An arginine on one strand of the target, a DUF1579 domain-containing protein from Betaproteobacteria, brings positive charge to a site of hydrophobic side chains and flanking loops. The starting design, an 86-residue minibinder, meets this site with three helices.

Target sequence: MRKLLLAAALFAAPSFAHASDPALEPLAFLAGHCWKGTLPGTSDTDEHCYSWIFDGKYLRDRHVVRRGDKAVYEGESVYFWSGESKRIEYFYFTAAGGHATGHMIPEADALSFPAAKLVMPTRSVGFRSKLKRVGDDGYEVFREYETDKGWMPVTVQMRKVAK

Starting binder: DSDELKEEIIEEFKELIEELEELKKEYKDNEDIVKEAQNKKELAEDYLEELESENASKYQVADIFFFATILISDFMQLVIKAKKKK

Here is the predicted structure of the unmutated complex.
């Protein structure tokens, strides 16, 4: 009979950490915050707000592109761990009726989103991106859209919104 | 290259603006269609102005291209909606 197991259990304080799936840890720095940037070449802002849902099994990103006070584009991503593919995957939905599915690959200093397709009711567009954390209060998104003439790049600087 | 693509996007916006104006005229008695078409036309005009500004660079047109794609899809859906209500 080993009393060490009982003593170890009594000595370890229970930890009720935030409800988050450990497999989603590469995304955890986004959670509980909104992040905002200006879309280069436009007067529009893009604001992404990340939250844990369903006891941390999913990370939800809701975002709105605004021109002044008017919402001109909205989308929502849900990130999750896929036991089948052994990867972080996502669904993305737009207010205009578009959807995409894809996955994310964590790298040493970036989150890589390989090419996926946004499927809209009458058209589709290929896209890919990479997100790089910039200090504690920012991240940079390099994204590209697929066109007949190649990939069309943009870089957006995102800053944490003060609460 | 991005300069040729920018010119093509400018042409697409000009065509879309004309088509939205024609849609408003054709369905002038449908208040919802006119309002939706006018809202999309104004947004397209704003993006076109930004594309034609001296500050626009080939690295700054990617999201405007994406929004053009969205607006064209929205226009096609609006045409379908308008025909069902005739």
């Amino acid at each position: 009979m080993r009393k060490l197991l009982l003593a170890a259990a009594l000595f370890a304080a229970p930890s009720f950490a935030h409800a988050s799936d450990p497999a989603l840890e590469p995304l955890a720095f986004l959670a509980g915050h909104c992040w905002k940037g200006t879309l280069p070449g436009t007067s529009d802002t893009d604001e992404h707000c990340y939250s844990w849902i369903f006891d941390g099994k999913y990370l939800r990103d809701r975002h709105v592109v605004r021109r002044g006070d008017k919402a001109v584009y909205e989308g929502e991503s849900v990130y999750f761990w896929s036991g089948e593919s052994k990867r972080i995957e996502y669904f993305y939905f737009t207010a205009a009726g578009g959807h995409a599915t894809g996955h994310m690959i964590p790298e040493a200093d970036a989150l890589s989103f390989p090419a996926a397709k946004l499927v809209m009711p009458t058209r589709s567009v290929g896209f890919r991106s990479k997100l790089k954390r910039v200090g504690d209060d920012g991240y940079e998104v390099f994204r590209e859209y697929e066109t007949d003439k190649g990939w069309m790049p943009v870089t957006v600087q995102m800053r944490k919104v003060a609460k | 290259d991005s300069d040729e693509l920018k010119e093509e996007i400018i042409e697409e916006f000009k065509e879309l603006i004309e088509e939205l104006e024609e849609l408003k005229k054709e369905y002038k008695d449908n208040e919802d269609i006119v309002k939706e078409a006018q809202n999309k036309k104004e947004l397209a005009e704003d993006y076109l102005e930004e594309l034609e500004s001296e500050n626009a660079s080939k690295y700054q047109v990617a999201d405007i291209f994406f929004f053009a794609t969205i607006l064209i899809s929205d226009f096609m859906q609006l045409v379908i909606k308008a025909k069902k209500k005739k």

All structures and outcomes here are computed, and none has been checked by experiment. Substitutions are always in the binder, and each variant is built on and compared with the incumbent, the best design so far.

## Variant 1

Q: Is predicted binding preserved, improved or reduced following E12R+E50P+Q77F?

A: Greatly reduced, with no reliable pose. In the incumbent, E50 forms a salt bridge with target R67 and hydrogen bonds with target S43, while Q77 touches target P121. Proline removes that charge and may distort helix 2, though its effect is not isolated.

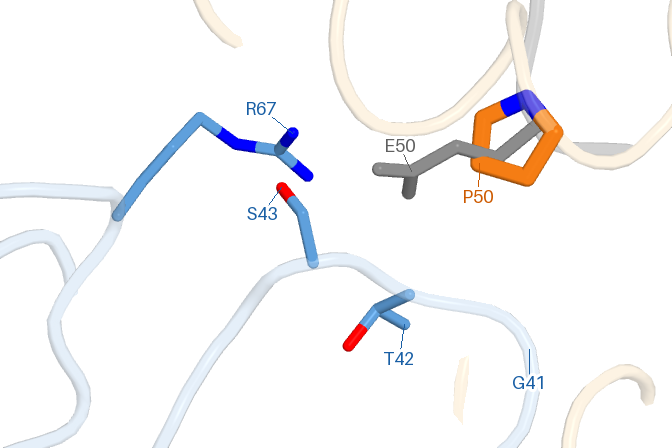
E50P laid onto the earlier pose near target S43 and R67, with the old side chain gray, the new orange and the target blue. Throughout, dashed lines are the polar contacts of just the one model drawn; the text follows the consensus of the predictions, so the two can differ.

## Variant 2

Q: Is modelled binding lower or higher after E8Y+E50A+A62E?

A: Much lower, and the binder cannot be placed with confidence. The substitutions remove salt bridges from E8 to target K149 and from E50 to target R67. A62, on helix 3, nestles against target Y145, M152 and V154, probably a poor setting for a charge.

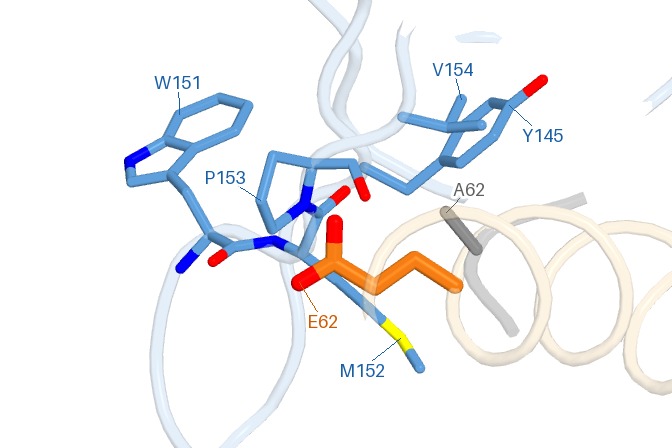
A62E laid onto the earlier pose by target Y145, M152 and V154.

## Variant 3

Q: Is E4I+E8K expected to improve binding, or is it a liability?

A: It's a serious liability. Both helix 1 positions lose contact with target K149, and the pose shifts. Replacing the E8 salt bridge with a like charge plausibly repels that lysine.

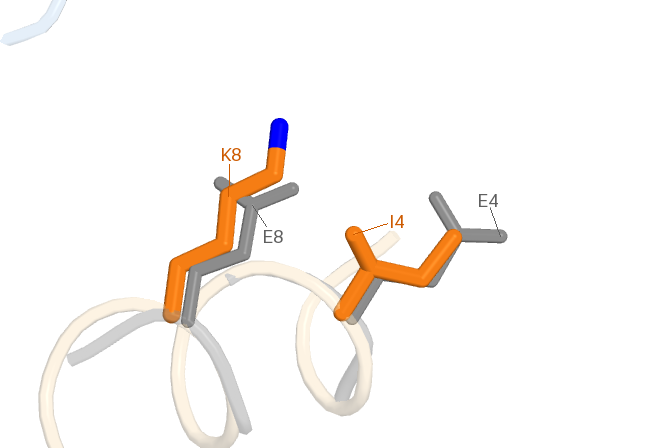
E4I and E8K, with the old binder laid onto the new pose.

## Variant 4

Q: Compared with the incumbent, does D46Y+E50R+A62D have better predicted binding?

A: No, it declines sharply, leaving no trustworthy pose. Both acids beside target R67 are gone, one replaced by a positive charge, and an aspartate takes the hydrophobic spot of A62. Any of these could be responsible.

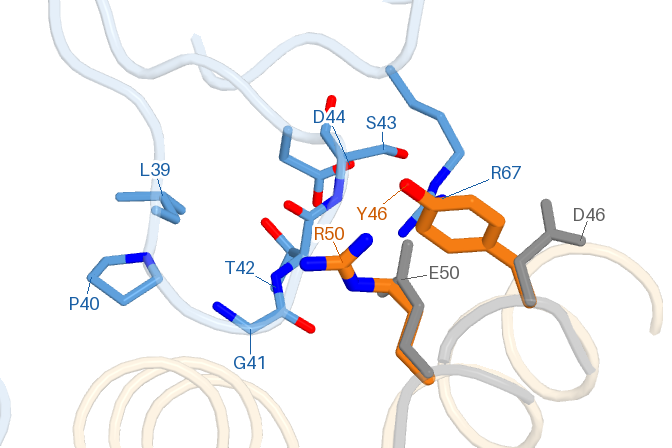
E50R and D46Y laid onto the earlier pose near target R67.

## Variant 5

Q: In which direction does D46E+D63Y push computed binding?

A: Upward, and this becomes the incumbent. On helix 2, the longer E46 turns simple contact with target R67 into a salt bridge. On helix 3, position 63 gives up polar bonds to target R143 and Y145, but its new ring lies against target L39, T42 and D44, hydrogen bonding to D44. These gains seem to outweigh the losses, which include E50's bonds to target S43.

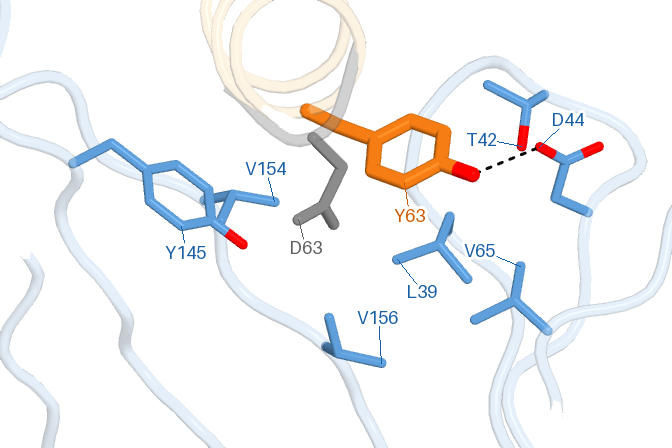
D63Y among target L39, T42 and D44.

## Variant 6

Q: Is Y59Q+F65W+T69N predicted to improve, impair or maintain binding?

A: It likely improves binding, and all three helix 3 substitutions are kept. Q59 loses the tyrosine's contact with target P153 but adds a hydrogen bond to the backbone of target T155. The larger W65 reaches target V125 as well as Y145 and T147. N69 leaves target M120 while retaining a hydrogen bond to target R123.

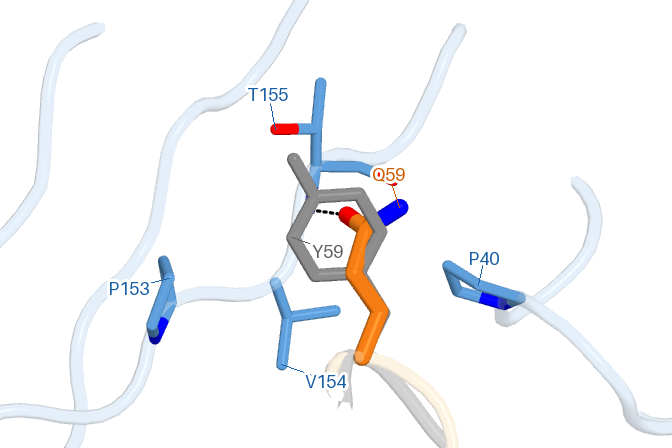
Y59Q beside target P40, V154 and T155.

## Variant 7

Q: Does S73A+M76Y+Q77N preserve, improve or reduce modelled binding?

A: It improves it and is carried forward. Late in helix 3, Y76 covers target P121 as well as T122, perhaps because a ring sits well on proline. A73 forgoes a hydrogen bond to target T122 but still touches target M120, and N77 keeps the bond to the backbone of target A96. Binder E12 also pairs with target R123.

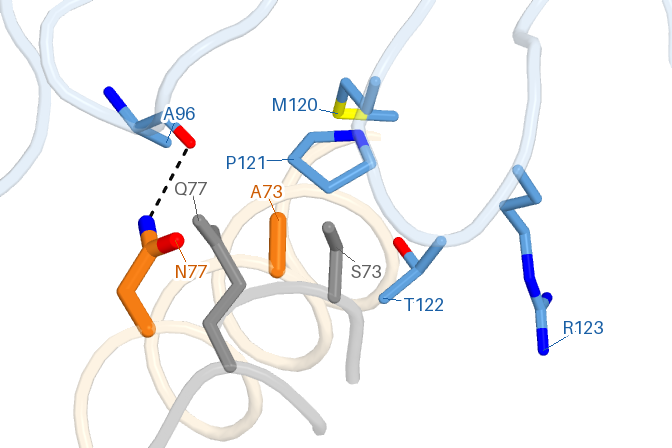
S73A and Q77N near target A96, M120 and T122.

## Variant 8

Q: Is expected binding lower or higher after Q60M+I70V?

A: Neither; it is essentially the same, so the incumbent stays. M60 still touches target G41 but cannot hydrogen bond to its backbone as glutamine does. The smaller V70 still reaches target Y73.

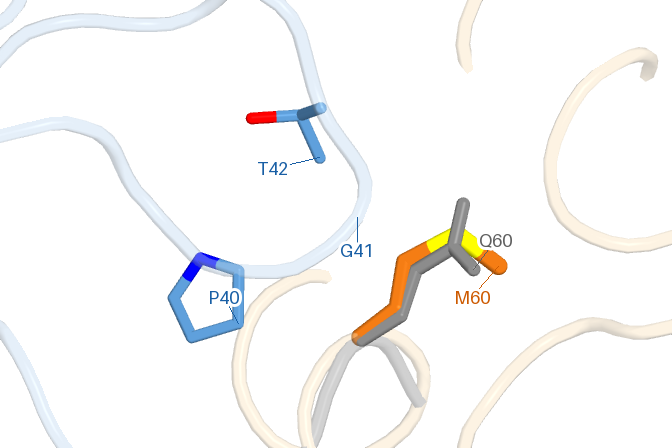
Q60M beside target G41.

## Variant 9

Q: Does L43T+F67M help predicted binding, or is it a liability?

A: It helps, giving a new incumbent. On helix 2, T43 trades leucine's contact with target V72 for a hydrogen bond to target K70, which binder N39 now touches too. On helix 3, the flexible M67 meets target V72 and Y73, where phenylalanine meets only V72. Either substitution could carry the gain.

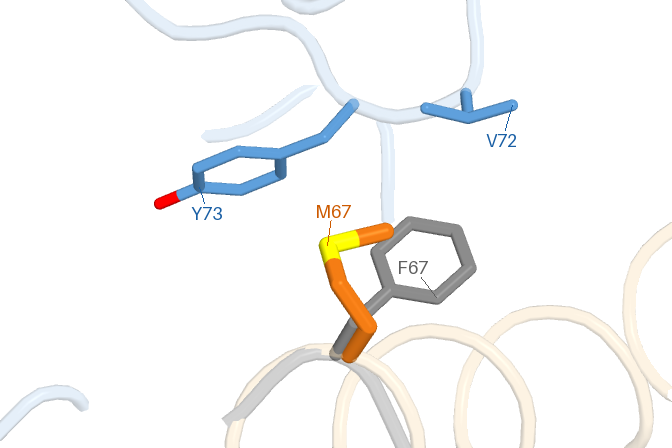
F67M against target V72 and Y73.

## Variant 10

Q: Does E50L+Q60M improve on the incumbent's computed binding?

A: No, it is on a par and is not adopted. L50 exchanges the salt bridge with target R67 for contact with target T42, and M60 again loses the bond to target G41. The E50 charge appears dispensable here, perhaps because binder E46 also pairs with R67.

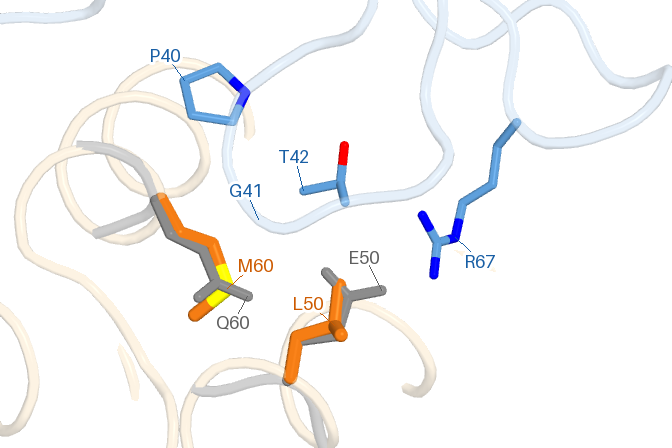
Q60M and E50L near target G41, T42 and R67.

## Variant 11

Q: Which way does L5V+Q59E+M67F push predicted binding?

A: Downward, so it is dropped. The shorter V5 no longer reaches target T147, and binder E4 loses its salt bridge with target K149. E59 and F67 keep their predecessors' partners. The loosening of helix 1 may be the cost, but the other substitutions cannot be cleared.

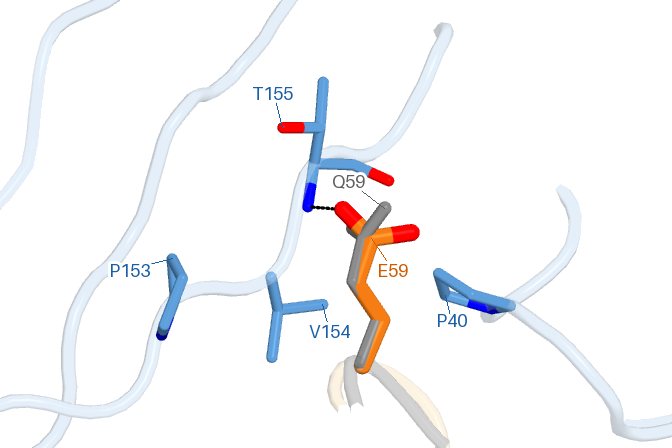
Q59E beside target P40, V154 and T155.

## Variant 12

Q: Should S2A+K58E+Q60M be expected to improve, impair or maintain binding?

A: It likely maintains binding, and the incumbent stands. Positions 2 and 58 only graze target M152 before and after, while M60 stays against target G41 without the hydrogen bond.

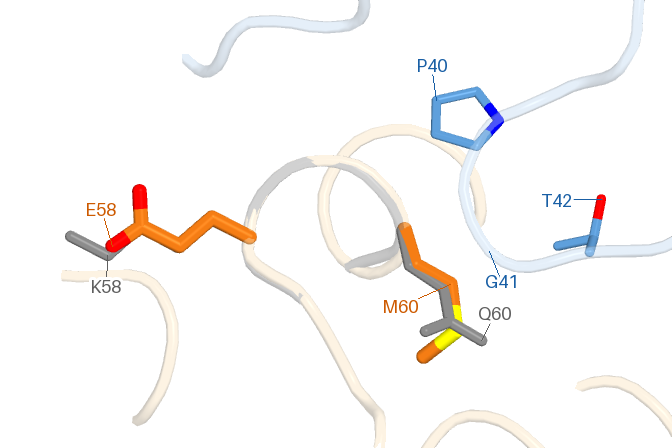
Q60M and K58E, with target P40, G41 and T42.

## Variant 13

Q: Is modelled binding preserved, improved or reduced following Q60Y+A73R?

A: Reduced, and both are discarded. Y60 loses the bond to target G41 but reaches target T42. R73 extends beyond target M120 to P121 and bonds to the backbone of target A96. Despite these additions, binder E12 loses its salt bridge with target R123; a bulky positive side chain may unsettle that loop.

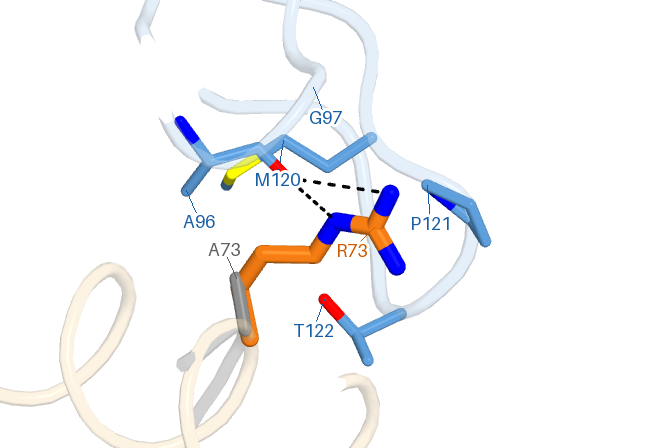
A73R among target A96, M120 and P121.

## Variant 14

Q: Is predicted binding lower or higher after Y47I+Y76P?

A: Lower, so the incumbent remains. On helix 2, Y47 hydrogen bonds to target D44 and leans on target R67; isoleucine lacks the hydroxyl and hardly reaches R67. P76 loses target P121, only brushes T122 and may disrupt helix 3.

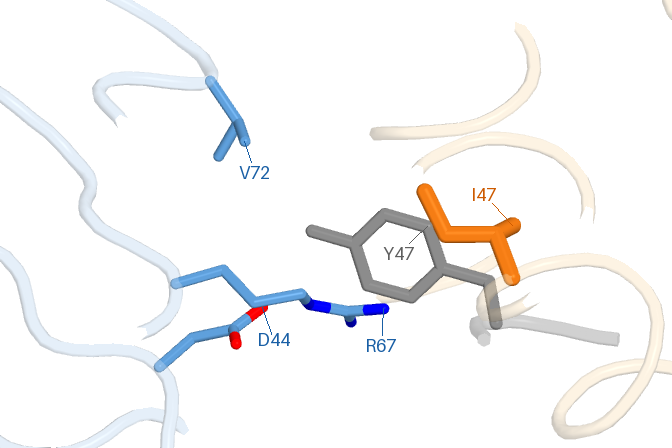
Y47I near target D44 and R67.

## Variant 15

Q: Is S2A+E21K computed to be an improvement or a liability?

A: Neither; it's neutral and is not kept. On helix 1, position 2 still just skims target M152, and position 21 has no lasting target contact with either charge.

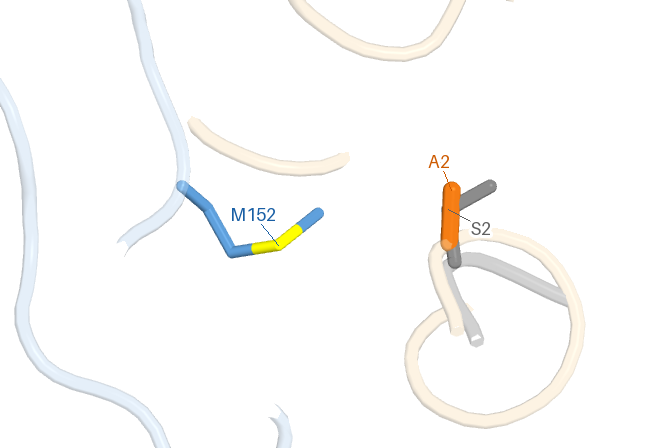
S2A near target M152.

## Variant 16

Q: Against the incumbent, does K58E+Q60M have improved predicted binding?

A: No, it is level, and the incumbent holds. E58 settles closer to target M152, and M60 swaps the bond to target G41 for added contact with target P40, to no clear benefit.

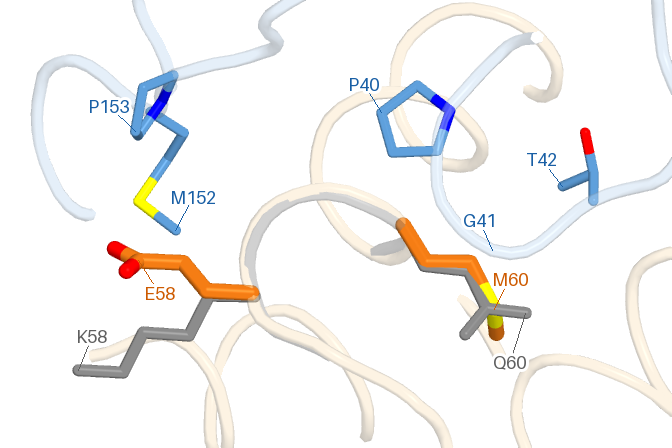
Q60M and K58E near target P40, G41 and M152.

## Variant 17

Q: In which direction does E50L+K58E move modelled binding?

A: Nowhere; it stays put, as does the incumbent. L50 again touches target T42 in place of the bridge to target R67, and E58 rests on target M152 and P153. Both positions seem tolerant of these changes.

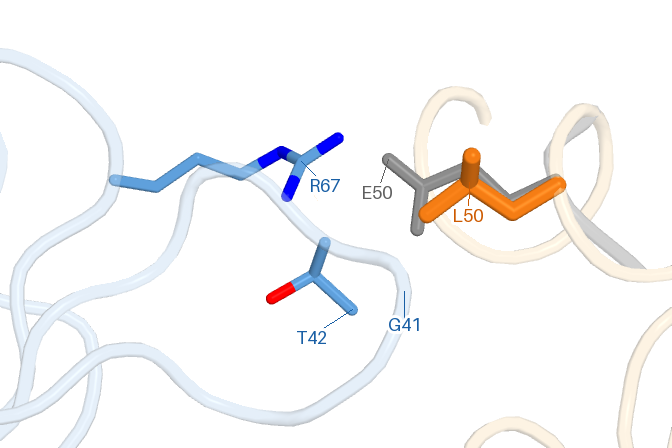
E50L near target T42 and R67.

## What the target wants

The best design is variant 9, which carries the substitutions of variants 5, 6, 7 and 9. Its predicted binding is far better than the starting design's, and its modelled interface is confident.

Final binder: DSDELKEEIIEEFKELIEELEELKKEYKDNEDIVKEAQNKKETAEEYLEELESENASKQQVAYIWFMANILIADFYNLVIKAKKKK

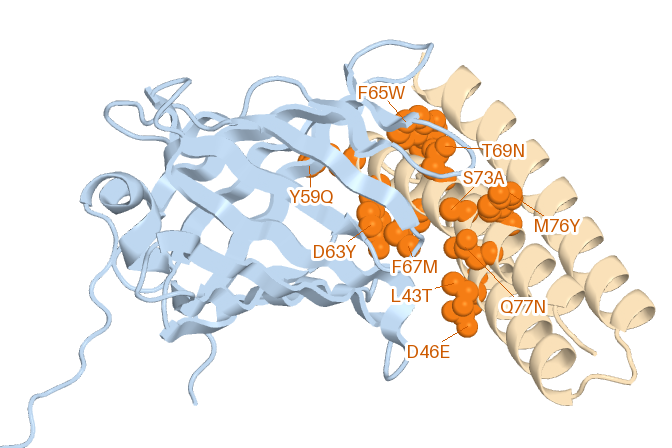
The final complex, with the target pale blue, the binder pale orange and side chains that differ from the start as orange spheres.

The predictions favor a largely aromatic helix 3: Y63 by target L39 and D44, W65 and the untested F66 over target V125 and Y145, and Y76 on target P121 and T122. Alongside them sit M67 against target V72 and Y73, and small residues at 62 and 73.

Around this core, they favor polar partners: E46 for target R67, E4 for K149, E12 and N69 for R123, T43 for K70, Y47 for D44, and Q59 and N77 for the target backbone. Because substitutions come in groups, individual credit remains an inference.

Binder positions 2, 21 and 58 look permissive, and L50, M60 and V70 are tolerated. The poorer predictions argue against acids at 62, positive charge facing target K149 or R67, arginine at 73, shortening L5, removing the Y47 ring, and proline within the contacting helices.